Nanobody substitutions against 5-hydroxyisourate hydrolase

The target is 5-hydroxyisourate hydrolase, an enzyme of uric acid breakdown, and the sequence used may be just one domain of it.

Target sequence: MLFKMFGSQMISLLLLIPLTTWSASVPMVSISSHVLDTTIGKPAEGVMIVSHLLEGKIWKEIGTTFTGKDGRVKSVSPQFLLRNGTYKLFFDVESYFNKTGVESFYPYVEVVFKVNEPVHYHIPLTVTPYSYSTYRGS

The site is mostly loops, including Val26 to Val29, Lys74, Ser75 and Pro78 to Asn84, with Ser30, Glu55 and Lys60 on strands. The binder is a nanobody, numbered sequentially along its chain.

Starting nanobody: QVQLQESGGGLVEAGGSLRLSCLGSGLTSSFYVMGWFRQAPGKEREFVASISWSSGSTNYADSVKGRFTISRDNAKNTVYLQMSSLKPEDTAVYYCAGVGEDVPGVWGQGTQVTVSS

Folding the sequences together gives this model.
């Protein structure tokens, strides 16, 4: 005795989403900078940046770099294993402006900031002889 | 592909000692700096120690100064962490880390250190 029919079977194509297990790769702390001369709307080349980590009450120098033709430094301390802490960047803006015959109100600019997560920190500086601004970029 | 592989973790009683090793492989150029971080359950990953590849200069977290010693063997692409006077507070997963010219940052897989009281 043959059963006549069961209803039409839907062919279910199971959508296989590849489950890429991300290994627990935590990014490292990294710090970059960019100097823009907003007097002329151009990158500031050859600006010396000295980076420091606060240890106790002492600023430990951890790197010296110079901005490239694009006004950028990919790492302010390429030979230091960065970690959480308080950092300071020293920008020698006076030497930069002197190269173009411009008197600077600032002998230098220092930016102090906290690092509390293992992510990238971009610390740009926009500068004129009589003003500057900084922010946490990306 | 650059990889870091830790070894030497385990269970040890308070006051004991343990030596961690970290072997680098797949390098096309040297690291600039290598070191160790650790992460206890529910806590952030924290710095322990680092060593400059070229100069051998060392840095230590305050919590481990005088108890831990970092060293390296350039020929073996290996970094060591000698841990002494271990405390229950040292219980964590220990991660090797490295940074170099073409290596923006790499972690090892981690090795568990458990210090029993």
């Amino acid at each position: 005795m043959l059963f006549k029919m069961f209803g039409s079977q839907m062919i279910s194509l199971l959508l296989l989403i590849p489950l890429t297990t991300w290994s627990a790769s935590v990014p490292m702390v990294s710090i970059s900078s960019h100097v823009l001369d907003t007097t002329i709307g151009k990158p500031a080349e050859g600006v010396m940046i000295v980076s420091h980590l606060l240890e106790g009450k002492i600023w430990k120098e951890i790197g010296t770099t110079f901005t490239g033709k694009d006004g950028r430094v990919k790492s302010v301390s390429p030979q230091f294993l960065l970690r959480n802490g308080t950092y300071k960047l020293f920008f020698d803006v006076e030497s930069y402006f002197n190269k173009t015959g411009v008197e600077s109100f600032y002998p230098y600019v220092e930016v102090v900031f906290k690092v509390n997560e293992p992510v990238h920190y971009h610390i740009p500086l926009t500068v004129t002889p009589y003003s500057y601004s900084t922010y946490r970029g990306s | 592909q650059v990889q870091l592989q830790e070894s030497g973790g385990g269970l040890v009683e308070a006051g004991g000692s343990l030596r961690l090793s970290c072997l680098g492989s797949g390098l096309t150029s040297s690291f600039y700096v290598m070191g160790w971080f650790r992460q206890a359950p529910g806590k952030e990953r924290e710095f322990v120690a680092s060593i400059s590849w070229s100069s051998g200069s060392t840095n230590y977290a305050d919590s481990v100064k005088g108890r831990f010693t970092i060293s390296r063997d350039n020929a073996k692409n290996t970094v060591y962490l000698q841990m002494s006077s271990l405390k229950p507070e040292d219980t964590a997963v220990y991660y090797c880390a490295g940074v170099g010219e073409d290596v923006p940052g790499v972690w090892g897989q981690g090795t568990q250190v458990t210090v029993s009281s």

Initially, the binder's Tyr32 lies against target Gln79, and its Val33, Phe37, Phe47, Ala97 and Val99 together cover target Gln79, Phe80, Leu81 and Arg83. Binder Trp107 meets target Val26 and Met28.

Nothing here is measured: the structures are computed, and each binding change reflects a model's assessment of the predicted interface. Every candidate is built from and compared with the template, the best design so far. All substitutions are in the binder.

1. Q: What does serine 52 to valine do, at a CDR2 position with no lasting target contact? A: Predicted affinity rises, and this candidate becomes the template. Val52 rests against target Gln79, and binder Tyr32 gains contact with target Pro78. The branched side chain probably supplies nonpolar surface that serine lacks.

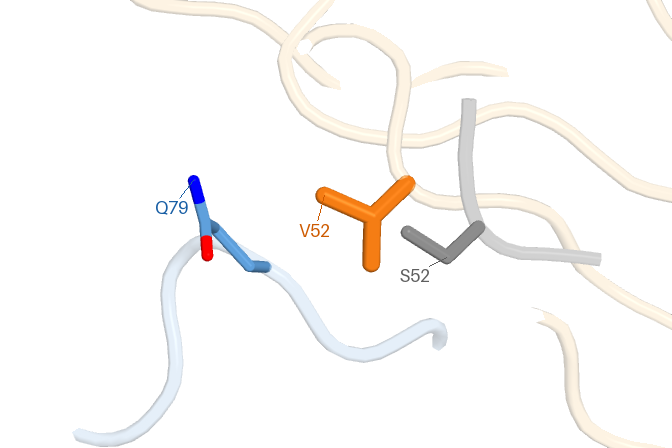
Serine 52 to valine beside target Gln79, with the old side chain gray, the new one orange and target residues blue. Only one of the repeated predictions is pictured each time, with dashes for its possible hydrogen bonds; some don't hold up in repeat predictions, and the text doesn't count them.

2. Q: How does valine 33 to serine fare, where the CDR1 valine touches target Gln79, Phe80 and Leu81? A: Predicted affinity falls, so the template stays. Ser33 hydrogen bonds to the backbone of target Gln79 but gives up valine's packing, and binder Val52 loses Gln79. The polar bond seems a poor trade for hydrophobic contact.

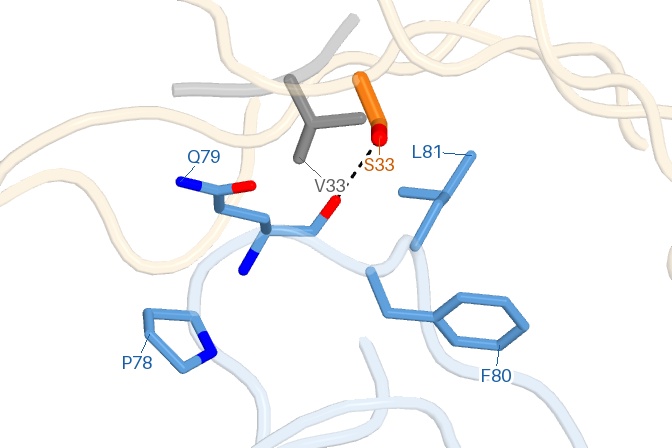
Valine 33 to serine, with target Pro78, Gln79, Phe80 and Leu81.

3. Q: What follows from glycine 105 to methionine, where this CDR3 residue only grazes target Met28? A: Predicted affinity falls sharply, and valine 52 remains the template's only change. The model cannot place the binder reliably, so there are no contacts to interpret. The loop may need glycine's small size or backbone freedom.

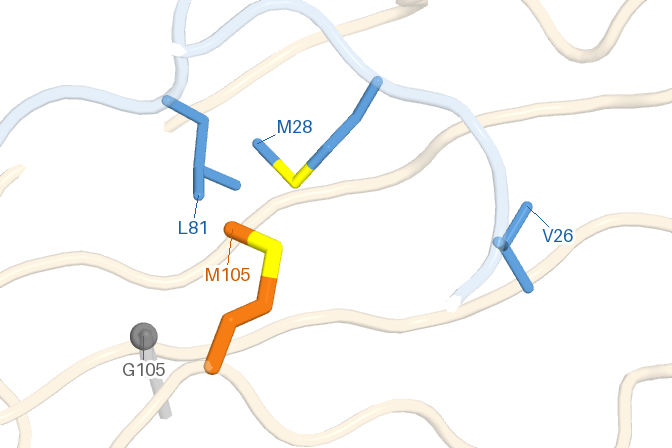
Glycine 105 to methionine, with target Val26, Met28 and Leu81.

4. Q: What about asparagine 59 to lysine in CDR2, replacing a hydrogen bond partner of target Lys60? A: There is a large fall in predicted affinity, and the template keeps asparagine. No dependable binding arrangement emerges. A positive charge near target Lys60 and Arg83 would plausibly be repelled.

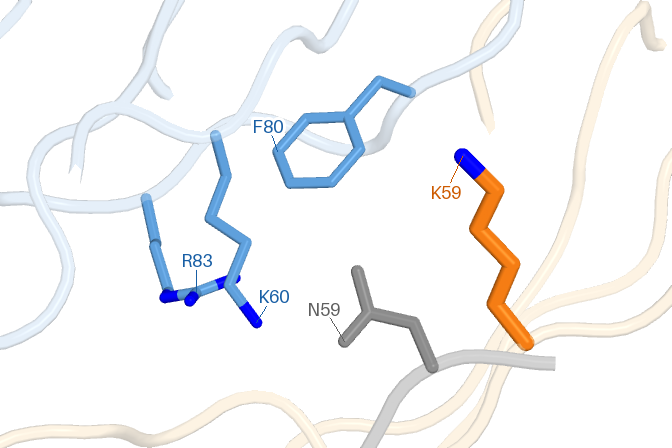
Asparagine 59 to lysine, with target Lys60, Phe80 and Arg83.

5. Q: How do tyrosine 32 to glycine, asparagine 59 to glycine and valine 106 to isoleucine work together? The old residues respectively contact target Pro78, hydrogen bond to Lys60 and brush Met28. A: Predicted affinity falls, and none is kept. Gly32 only skims target Gln79, Gly59 has no stable partner, and Ile106 still just brushes Met28. Binder Ser50 and Val52 lose target Leu81 and Gln79. Losing the Lys60 bond may contribute, but the effects cannot be separated.

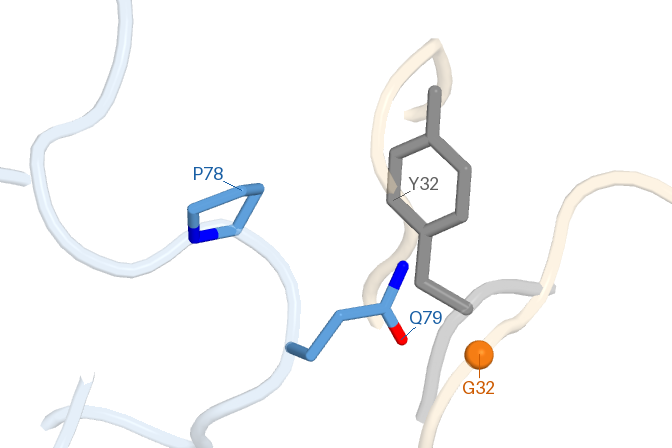
Tyrosine 32 to glycine, with target Pro78 and Gln79.

6. Q: What is the effect of valine 33 to proline, given valine's contacts with target Gln79, Phe80 and Leu81? A: Predicted affinity falls steeply, leaving the template unchanged. Pro33 keeps Gln79 and Phe80 but misses Leu81. Binder Ser54 gains a hydrogen bond to target Gln79, while Tyr32 loses target Pro78. Like serine, proline fails to reach Leu81, and its ring may also strain the backbone.

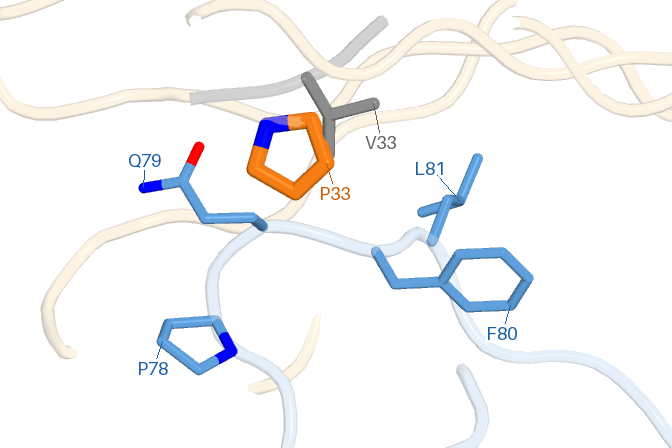
Valine 33 to proline, with target Pro78, Gln79, Phe80 and Leu81.

7. Q: What comes of valine 52 to tyrosine, where valine leans on target Gln79? A: A large fall in predicted affinity keeps valine in the template. Tyr52 hydrogen bonds to the Gln79 backbone, but the binder shifts, and its Tyr32, Val33 and Ser50 lose target Pro78, Gln79 and Leu81 respectively. The ring is probably too bulky for a spot that suits valine.

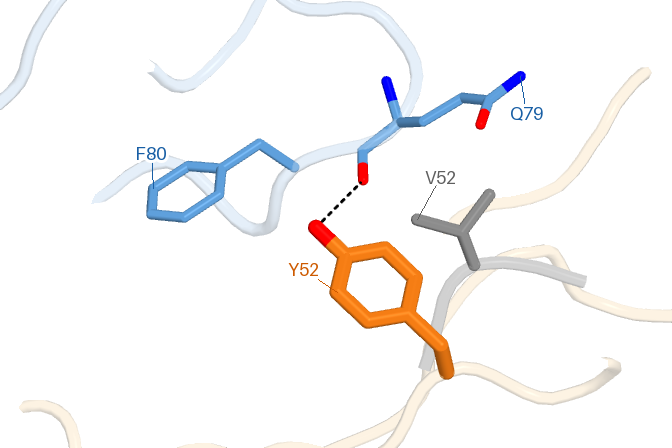
Valine 52 to tyrosine, with target Gln79 and Phe80.

8. Q: What happens with valine 33 to alanine, threonine 58 to alanine and valine 103 to threonine? Only Val33 has persistent contacts, with target Gln79, Phe80 and Leu81. A: Predicted affinity falls greatly, and all three are dropped. The modelled complex is too uncertain to read. Lost packing at position 33 would fit the earlier results, though the other substitutions may matter too.

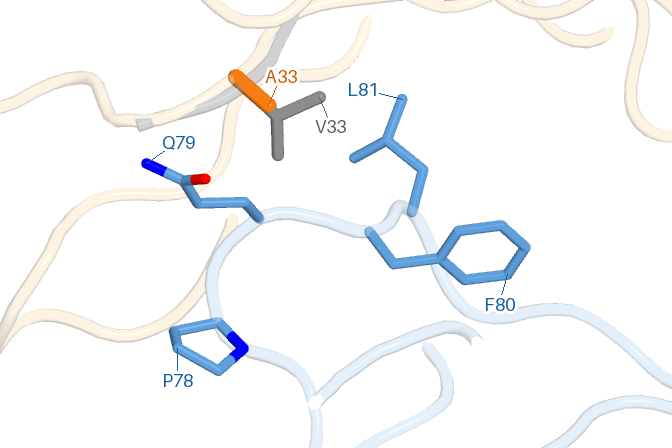
Valine 33 to alanine, overlaid on the template's pose, with target Pro78, Gln79, Phe80 and Leu81.

9. Q: How does a candidate with tyrosine 32 to alanine, valine 99 to glutamine and valine 103 to glycine compare? Tyr32 touches target Pro78, Val99 in CDR3 touches target Leu81, and Val103 has no regular partner. A: Predicted affinity rises, and all three enter the template. Gln99 hydrogen bonds to the backbone of target Ser77, Pro78 and Phe80. Ala32 lightly touches target Pro78 and Gln79, and Gly103 grazes target Ser75. Binder Asp102 gains a salt bridge with target Lys74, and Ala97 meets target Leu81. Glutamine's amide can pair with exposed backbone as valine cannot, which may help, but its share is not isolated.

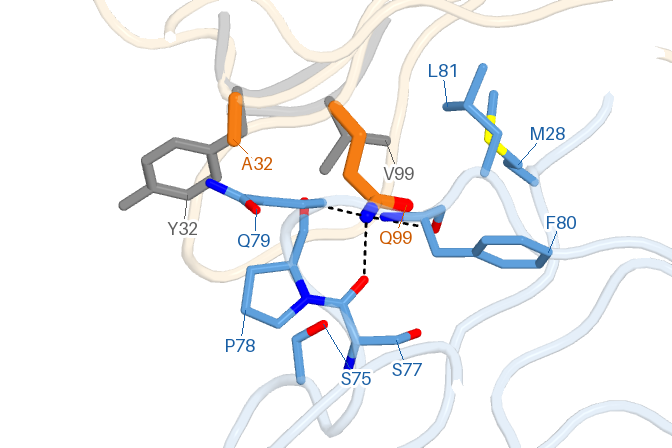
Valine 99 to glutamine and tyrosine 32 to alanine, with target Met28, Ser75 and Ser77 through Leu81.

10. Q: What do serine 50 to asparagine and glycine 105 to tyrosine bring? Ser50 in CDR2 sits against target Leu81, and Gly105 skims target Met28. A: Predicted affinity falls a long way, so neither is retained. The model finds no convincing placement. Both substitutions add bulk, and crowding at either position is possible.

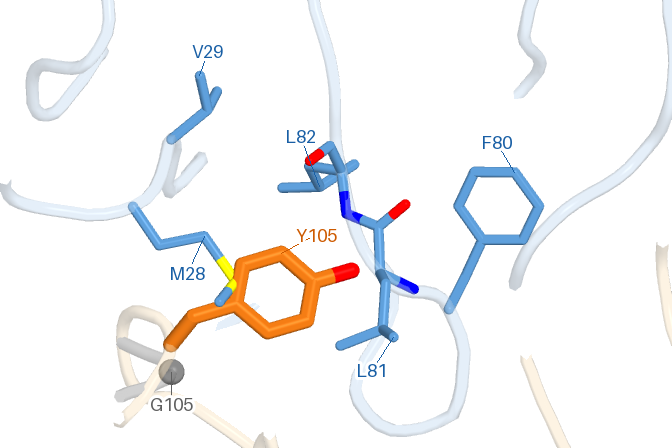
Glycine 105 to tyrosine, overlaid on the template's pose, with target Met28, Val29, Phe80, Leu81 and Leu82.

11. Q: And glycine 105 to asparagine alone, at that same light contact with target Met28? A: Predicted affinity falls, and glycine stays. Asn105 presses against Met28, and binder Phe47 and Gln99 gain target Leu81. Binder Asn59 switches from target Lys60 to Arg83, while Val33 loses target Phe80 and Asp102 loses its packing with target Lys74. A side chain here seems to unsettle contacts elsewhere.

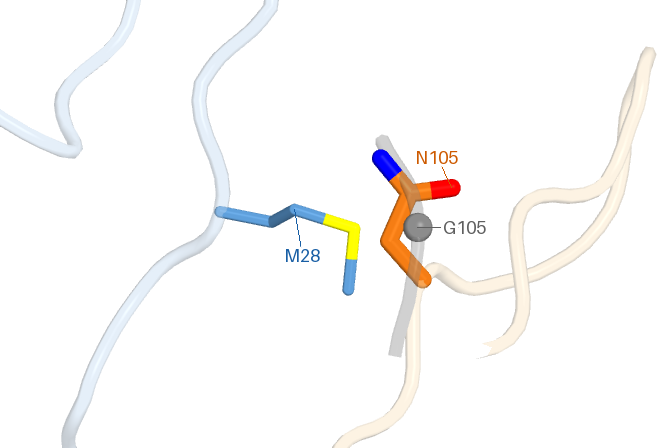
Glycine 105 to asparagine, with target Met28.

12. Q: What results from asparagine 59 to aspartate with proline 104 to aspartate? Asn59 hydrogen bonds to target Lys60, and Pro104 in CDR3 brushes target Met28 and Ser30. A: Predicted affinity rises, making this the new template. Asp59 forms salt bridges with target Lys60 and Arg83, despite the like charge of nearby target Glu55. Asp104 has no lasting contact. Binder Gln99 trades target Ser77 and Pro78 for Met28 and the Val29 backbone. Binder Phe47 gains target Leu81, and Glu44 loses its bond to target Asn84. Charge pairing is a likely contributor, consistent with the lysine result, although removing proline may also help by reshaping CDR3.

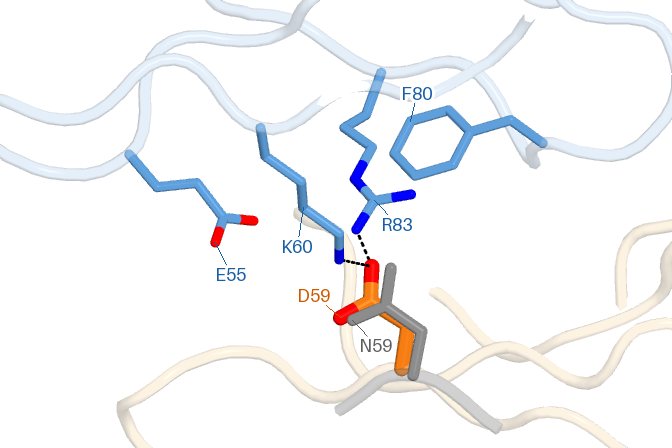
Asparagine 59 to aspartate, with target Glu55, Lys60, Phe80 and Arg83.

13. Q: Where do serine 50 to asparagine, aspartate 59 to asparagine and aspartate 102 to glutamate lead? The old residues respectively touch target Leu81, pair with Lys60 and Arg83, and lie against Lys74. A: Predicted affinity falls heavily, and the template stands. Asn50 adds a hydrogen bond to the Leu81 backbone, and Glu102 forms a salt bridge with Lys74. Asn59 touches target Phe80 and hydrogen bonds to Arg83, but its salt bridges are gone. Binder Gln99 leaves target Met28, Val29 and Leu82 for the backbone of Ser77, Pro78 and Phe80. Lost charge at 59 or added bulk at 50 could be responsible.

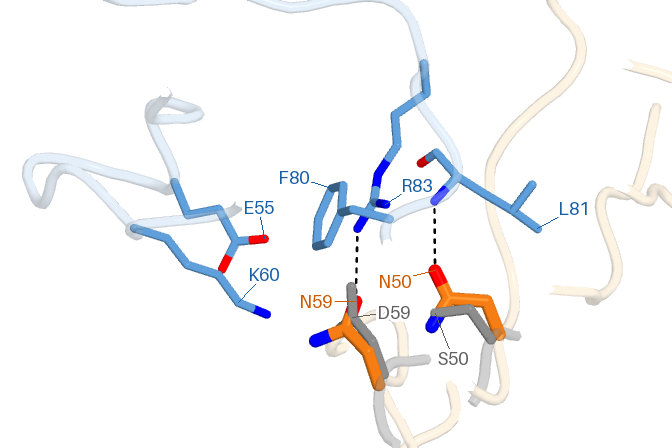
Aspartate 59 to asparagine and serine 50 to asparagine, with target Glu55, Lys60, Phe80, Leu81 and Arg83.

14. Q: What of serine 50 to valine, glutamine 99 to tyrosine and glycine 103 to serine? Ser50 touches target Leu81, Gln99 contacts target Met28 and Leu82 and bonds to the Val29 and Leu82 backbone, and Gly103 grazes target Ser30 and Ser75. A: The fall in predicted affinity is large, and none carries forward. No trustworthy arrangement appears. Tyrosine probably cannot reproduce glutamine's backbone bonds, but the cause is unresolved.

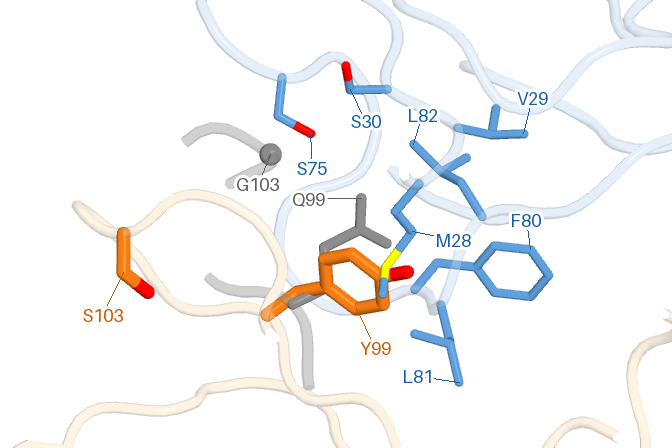
Glutamine 99 to tyrosine and glycine 103 to serine, overlaid on the template's pose, with target Met28, Val29, Ser30, Ser75, Phe80, Leu81 and Leu82.

15. Q: How do glycine 35 to tyrosine in CDR1 and glycine 105 to aspartate perform? The glycines lightly touch target Leu81 and Met28 respectively. A: Predicted affinity falls markedly, and both glycines remain. The binder's position is uncertain. Tyrosine may crowd Leu81, and aspartate may disturb CDR3, as other side chains at 105 appear to.

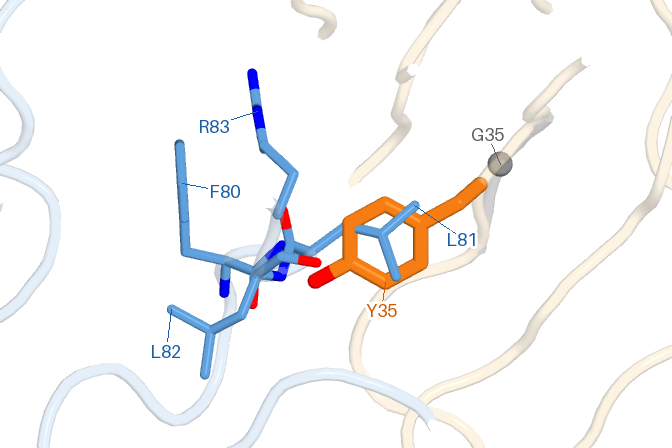
Glycine 35 to tyrosine, overlaid on the template's pose, with target Phe80, Leu81, Leu82 and Arg83.

The best design is candidate 12, carrying Ala32, Val52, Asp59, Gln99, Gly103 and Asp104. Its predicted affinity is far above that of the starting nanobody, and its interface is modelled with confidence.

Final nanobody: QVQLQESGGGLVEAGGSLRLSCLGSGLTSSFAVMGWFRQAPGKEREFVASIVWSSGSTDYADSVKGRFTISRDNAKNTVYLQMSSLKPEDTAVYYCAGQGEDGDGVWGQGTQVTVSS

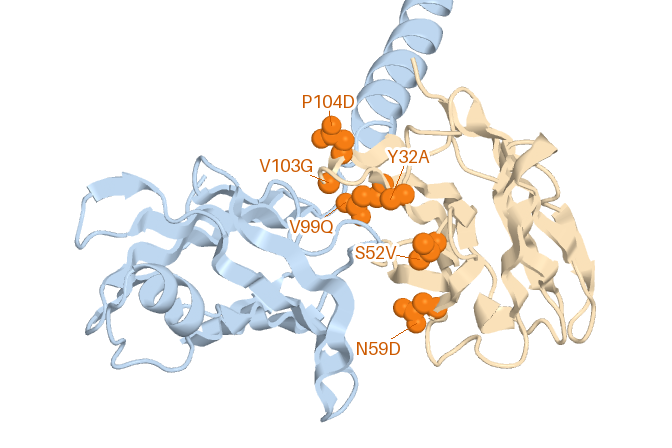
The final complex, with the target pale blue, the binder pale orange and side chains that differ from the start as orange spheres.

What does this target want from a binder? The predictions favor nonpolar cover for target Gln79 through Leu81, from compact valines at binder positions 33 and 52. Framework Phe37 and Phe47 meet target Leu81 and Arg83, and Trp107 meets target Val26 and Met28, though these three were never varied. The favored polar groups are an aspartate at 59, facing target Lys60 and Arg83, and a glutamine at 99 that reaches target backbone, each adopted alongside other substitutions.

The predictions argue against lysine at 59, tyrosine at 52, and serine or proline at 33. They favor glycine at 105 over every replacement tried and, less certainly, small residues at 35 and 50. A new hydrogen bond does not appear to compensate when the surrounding packing is lost.